# Side-chain replacements in a minibinder against a dinitrogenase iron-molybdenum cofactor biosynthesis domain-containing protein

The target was a dinitrogenase iron-molybdenum cofactor biosynthesis domain-containing protein from Methanomassiliicoccales.

Target sequence: MEADKPRMTLDGYYHWISVNGERYEMDVIIHRDGSVTERFEELSIPYKYGFHIPLSEAELDFLKQEKPKKVIIGCGYKGMMDLTLGAKEFMKSFDYVAKTTQDAIQIINEGKEQDFVAIMHVKC

Starting binder sequence: QSKYMIELAEFFKNNPEKREAFIEFLESMIKRIEKSKMSPKQKEIAINQAKSIIEFLKKYVEEESQ

The two are predicted to dock like this:
Amino acid sequence: MEADKPRMTLDGYYHWISVNGERYEMDVIIHRDGSVTERFEELSIPYKYGFHIPLSEAELDFLKQEKPKKVIIGCGYKGMMDLTLGAKEFMKSFDYVAKTTQDAIQIINEGKEQDFVAIMHVKC
Amino acid sequence: QSKYMIELAEFFKNNPEKREAFIEFLESMIKRIEKSKMSPKQKEIAINQAKSIIEFLKKYVEEESQ
Repeated sequence: MEADKPRMTLDGYYHWISVNGERYEMDVIIHRDGSVTERFEELSIPYKYGFHIPLSEAELDFLKQEKPKKVIIGCGYKGMMDLTLGAKEFMKSFDYVAKTTQDAIQIINEGKEQDFVAIMHVKC
Repeated sequence: QSKYMIELAEFFKNNPEKREAFIEFLESMIKRIEKSKMSPKQKEIAINQAKSIIEFLKKYVEEESQ
């Protein structure tokens, strides 16, 4: 029952994402409590492949503290953000999906699960 | 994770000129985390992880200079 908590409303296109009307022009983490913070991709720079910085396990440790029911990963509007092998291994302990960022936005907007963390890449 | 640290060490063995710039990126990241809207617990976890990586890289440089 979700009588008194509004669903999050996301929108976005290449270079940006909006969460409940607030626009972010960088990758973000939507935390379990609904707060939005910048993704700090610097930890994954050593895994850079061409122009692509993947999502590595070094960025995922905070999930052990938040323990969301679901993790939603927006892999870019063209789906070009890969997960490293270590990230895939780390995520075996979680119920997660990795989709294009537009598909991830759709999943969040449908609101079927409100206990989630999302990591949203806003470039390719 | 030991795999990440192993891969990090190999990367900077092959790209030693990039190590100091990467440490500077992590130090800048720590400052951005401190100013962010993250909770105190979120900040503590992220900052401690970043500091651990910086310490690892500084020790690796010292061993290499021997």

All structures and binding outcomes given here are computed predictions, with no experimental measurement behind them.

## Contacts near target H31 and P46

The first mutant carried Q to I at position 42, in binder helix 3, where the glutamine had grazed target H31 and E66. Applied to this binder, the replacement was predicted to be detrimental to binding the target. The mutant could not be placed on the target with confidence, so its contacts offered no explanation. The starting design remained the parent sequence.

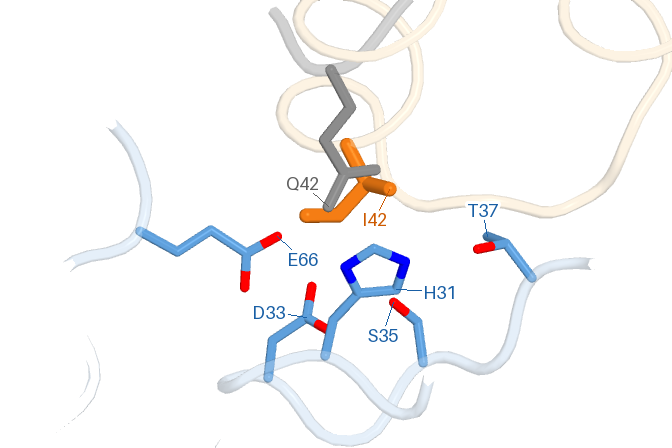
Q to I at binder position 42, with target H31, D33, S35, T37 and E66; in the close-ups, the old side chain is gray, the new one orange and target residues blue. In every panel, a dashed line is a polar contact in that particular model; the text follows the consensus of the predictions, so the two can differ.

In helix 1, L to F at position 8 replaced a leucine that rested against target P46. For this replacement, the model expected binding to fall. No reliable binding arrangement emerged, which left open how the larger ring would sit in this sequence. The leucine was retained.

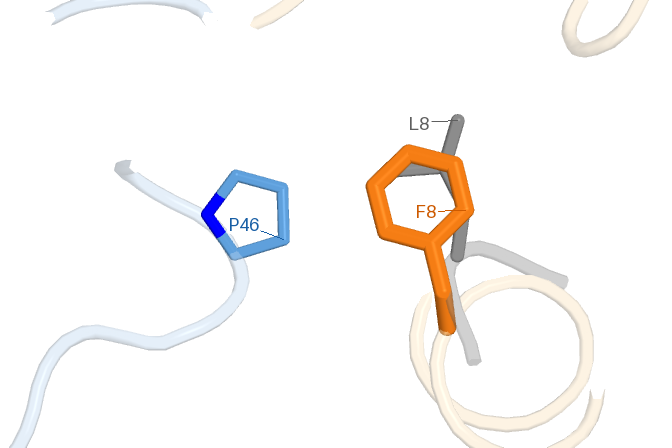
L to F at binder position 8, laid onto the pose of the parent sequence, with target P46.

## The target's I45, P46 and Y47 patch

Binder F25, in helix 2, lay against target I45 and was changed from F to A. The substitution enhanced predicted affinity for the target. The alanine only brushed target E42 and I45, so added contact did not account for the gain. Removing a bulky ring may have relieved crowding and let the helices settle better on this surface. A25 entered the parent sequence.

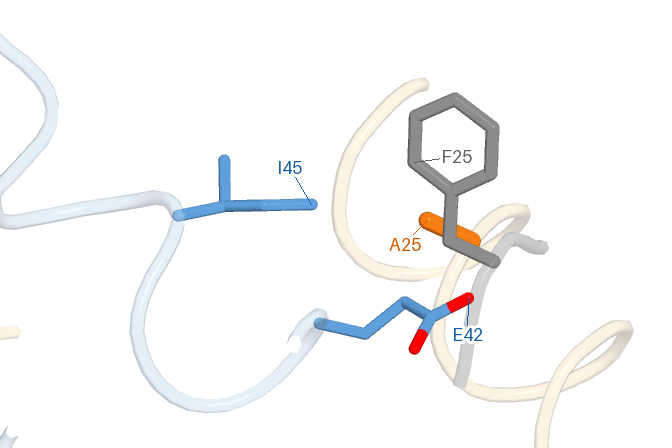
F to A at binder position 25, with target E42 and I45.

F to I at position 11 removed a helix 1 ring that had contacted target P46. In this binder, the replacement was predicted to be beneficial for binding. The isoleucine reached both P46 and Y47 of the target, and the neighboring binder residue F12 now also met P46. A smaller, branched side chain probably let helix 1 fit more closely around the proline while keeping the contact nonpolar. I11 was carried forward alongside A25.

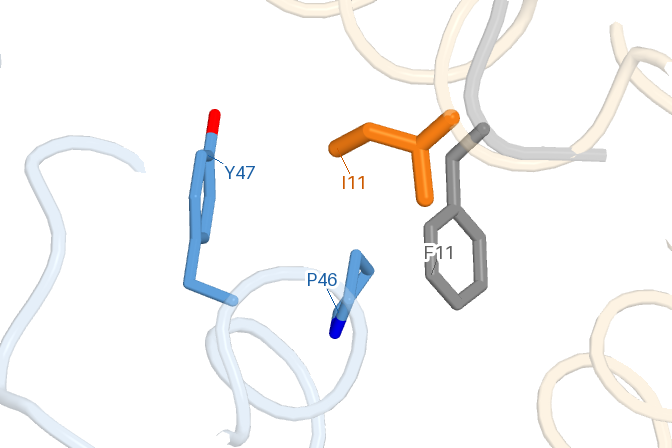
F to I at binder position 11, with target P46 and Y47.

## Helix 2 along the target surface from E38 to P46

The next mutant had R to N at position 32. The arginine had formed salt bridges with target E38 and E42 and had leaned on target F40. The model expected binding to fall sharply. The asparagine made no persistent contact with the target. Short and uncharged, it presumably could neither pair with the glutamates nor supply the long aliphatic stem that arginine can lay against an aromatic ring. R32 was kept.

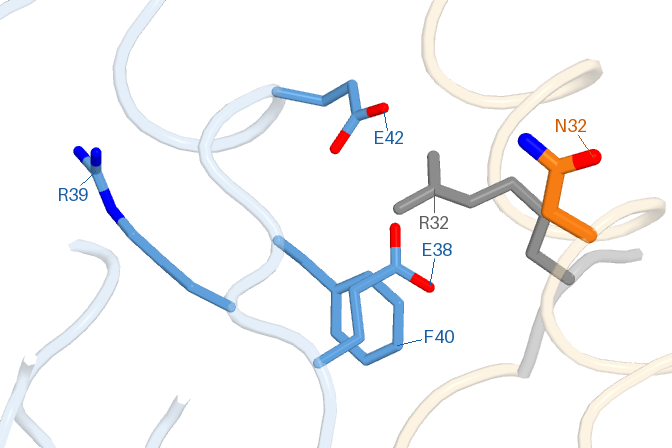
R to N at binder position 32, with target E38, R39, F40 and E42.

At the adjacent position 33, I to V shortened a side chain that also sat against target F40. This substitution was neutral with respect to predicted affinity. The valine preserved the F40 contact, suggesting that a branched nonpolar group sufficed and that isoleucine's extra carbon added little. With no clear gain, the parent sequence kept I33.

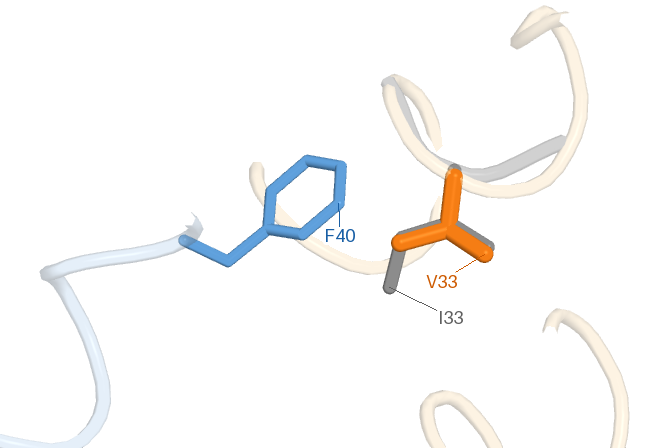
I to V at binder position 33, with target F40.

Earlier in helix 2, F to H at position 22 exchanged a ring that covered target I45 and P46. Applied to this binder, the replacement was predicted to be strongly detrimental to binding. The histidine still met P46 but lost I45. Its smaller, more polar ring was probably a poor match for two nonpolar side chains that offer no hydrogen-bonding partner. F22 stayed in place.

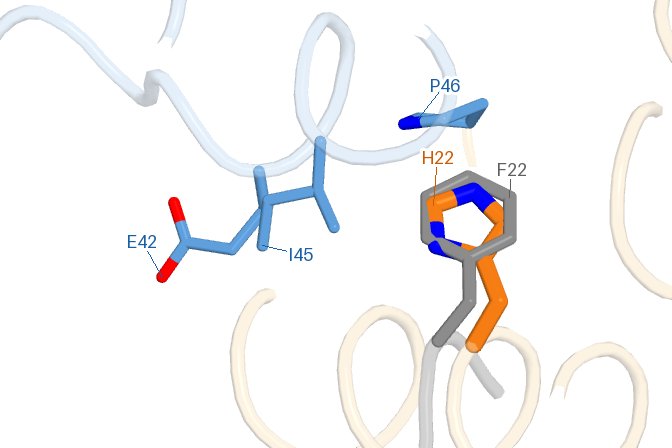
F to H at binder position 22, with target E42, I45 and P46.

## Packing around target E42, L43 and P46

F to L at position 12 altered the helix 1 residue that had come into contact with target P46 when I11 was introduced. For this mutant, the model expected binding to fall. The leucine had no lasting contact with the target. It likely lacked the reach and flat face of phenylalanine, since aromatic rings stack well on proline. The replacement was not adopted.

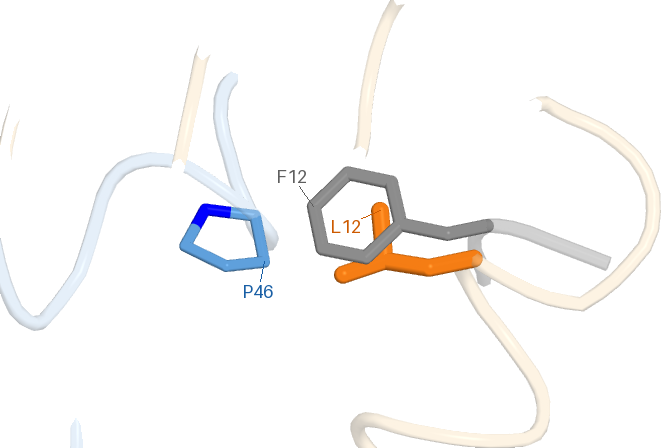
F to L at binder position 12, with target P46.

Binder L26, in helix 2, made only glancing contact with target E42 and L43, and was changed from L to M. The substitution reduced predicted affinity for the target. The methionine did lie against target E42, so the contacts alone did not explain the decline. Leucine's branched shape may have suited the space between binder and target better than a flexible, unbranched chain. L26 was retained.

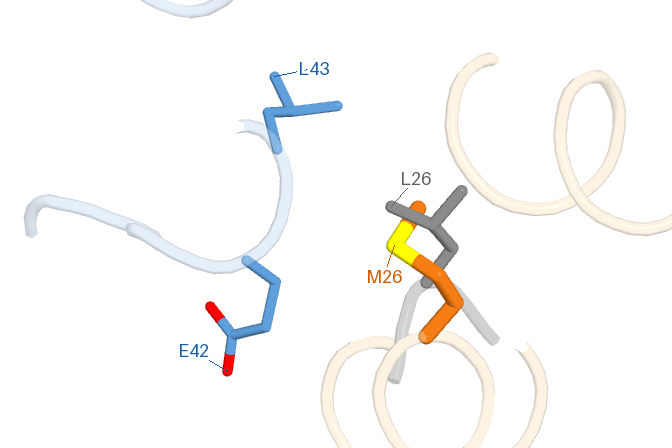
L to M at binder position 26, with target E42 and L43.

In helix 3, I to W at position 53 enlarged a residue that had just reached target L43. The replacement was predicted to be highly detrimental to binding. The tryptophan contacted target L43 and A58, but this broader contact evidently came at a cost. The large indole may have crowded the interface or disturbed the packing of the binder's own helices. The parent sequence kept I53.

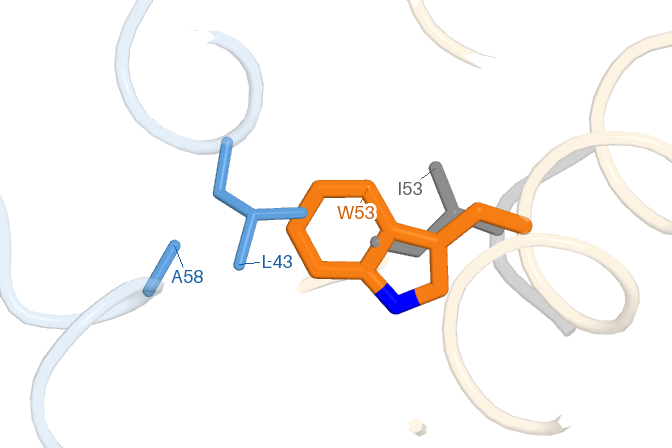
I to W at binder position 53, with target L43 and A58.

## Helices 1 and 2 facing target Y47 and E42

E to K at position 7 reversed a charge on helix 1. The glutamate had hydrogen-bonded to target Y47 while lying close to the like charge of target E57. The model expected binding to hold. The lysine formed a salt bridge with E57 and rested against Y47, but the hydrogen bond was gone. The better charge pairing and the lost bond may have roughly cancelled, and E7 remained.

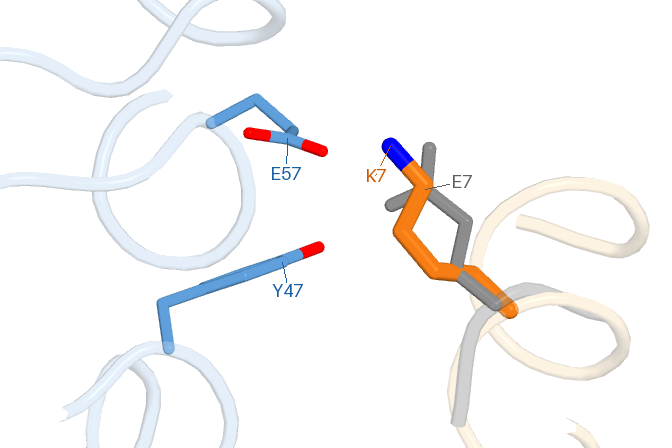
E to K at binder position 7, with target Y47 and E57.

Another mutant at position 26 carried L to Q, again removing the leucine that skimmed target E42 and L43. This substitution greatly reduced predicted affinity. The glutamine made a hydrogen bond to the backbone of target E42, which apparently did not repay the cost of placing a polar amide in a sheltered site. Both replacements tried here were consistent with a preference for a branched, nonpolar side chain, and the leucine was again kept.

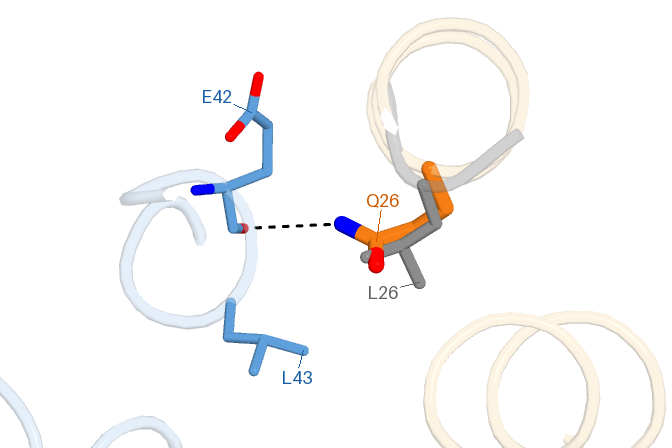
L to Q at binder position 26, with target E42 and L43.

L to F at position 8 was then tested in the parent sequence containing I11 and A25, where the leucine still lay on target P46. Applied to this binder, the replacement was predicted to be strongly beneficial for binding. The phenylalanine covered both P46 and Y47 of the target. Binder Y4 gained contact with target E57, while giving up its contact with Y47 and its hydrogen bond to the L43 backbone.

The same replacement had lowered predicted binding in the starting design, so its value depended on the surrounding sequence. Removal of the rings at binder positions 11 and 25 may have made room for one at position 8, although no mutant showed which removal mattered. F8 joined the parent sequence.

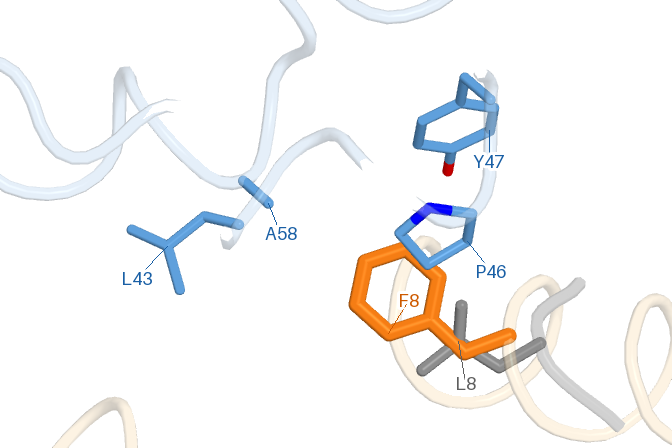
L to F at binder position 8, with target L43, P46, Y47 and A58.

## The margins of the interface

I to R at position 45 replaced a helix 3 residue that had no consistent contact with the target. For this replacement, the model expected binding to hold. The arginine reached target Q65, lying against it and forming a hydrogen bond. A polar contact at an exposed edge competes with water, which may explain why it added so little. The binder's I45 was retained.

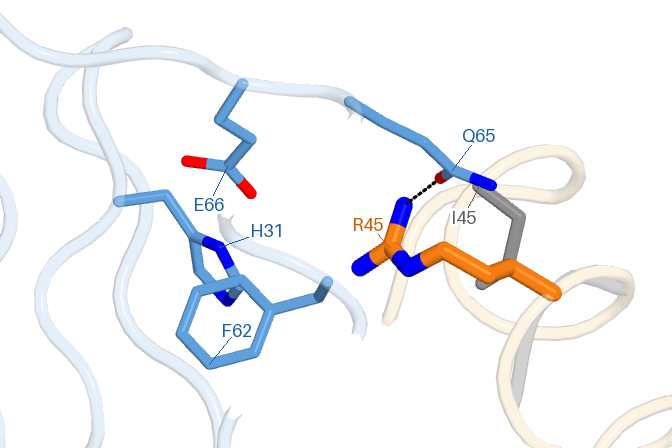
I to R at binder position 45, with target H31, F62, Q65 and E66.

Q to I at position 42 was revisited in the current parent sequence, in which the glutamine hydrogen-bonded to target S35. The substitution was neutral with respect to predicted affinity. The isoleucine lay against target F62, Q65 and E66. Elsewhere, binder L26 gained contact with target L43 and binder K41 with target Q65, while binder R32 shifted its packing from target F40 to E38. The new packing may simply have offset what was lost. Since the replacement had been unfavorable in the starting design, it helped in neither background, and Q42 was kept.

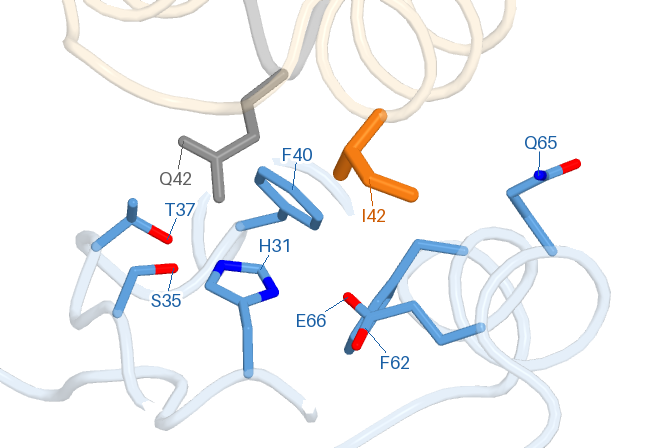
Q to I at binder position 42, with target H31, S35, T37, F40, F62, Q65 and E66.

A to E at position 21 introduced a charge at a helix 2 site that did not engage the target. The replacement was predicted to be neutral for binding. The glutamate likewise found no stable partner on the target, probably because it faced solvent. It was not carried forward.

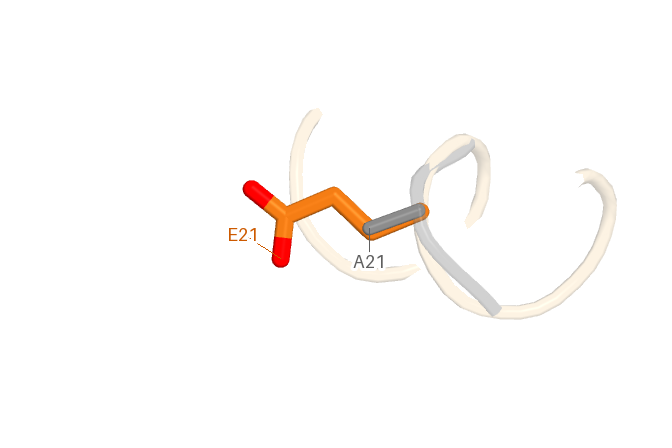
A to E at binder position 21, with no target residue near enough to be drawn.

## What the target wants from a binder

The best design combined L to F at position 8, F to I at position 11 and F to A at position 25. It was predicted to bind far better than the starting design, and its interface was modelled with confidence.

Final binder sequence: QSKYMIEFAEIFKNNPEKREAFIEALESMIKRIEKSKMSPKQKEIAINQAKSIIEFLKKYVEEESQ

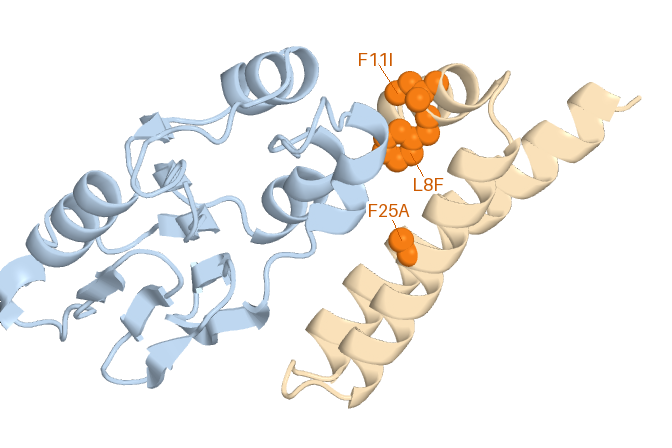
The whole final complex, with the target in pale blue, the binder in pale orange and the side chains that differ from the start as orange spheres.

The predictions favored close nonpolar packing on target I45, P46 and Y47. This came from phenylalanines at binder positions 8, 12 and 22, together with the smaller isoleucine at 11 and alanine at 25. The ring at position 8 was favorable only after positions 11 and 25 had been reduced in size.

Around target E38, F40, E42 and L43, the predictions favored a long, positively charged arginine at binder position 32, leucine at 26, and either isoleucine or valine at 33. Binder Y4, M29, M38 and Q49 also contributed contacts to the modelled interface, but were never varied.

The predictions argued against polar side chains at binder positions 22 and 26, methionine at 26, leucine at 12, a short neutral residue at 32 and tryptophan at 53. Replacements at binder positions 7, 21, 42 and 45 brought no predicted gain. Overall, the computed results favored a good fit on the nonpolar patch and preserved charge pairing with target E38 and E42 over additional contacts at the edges.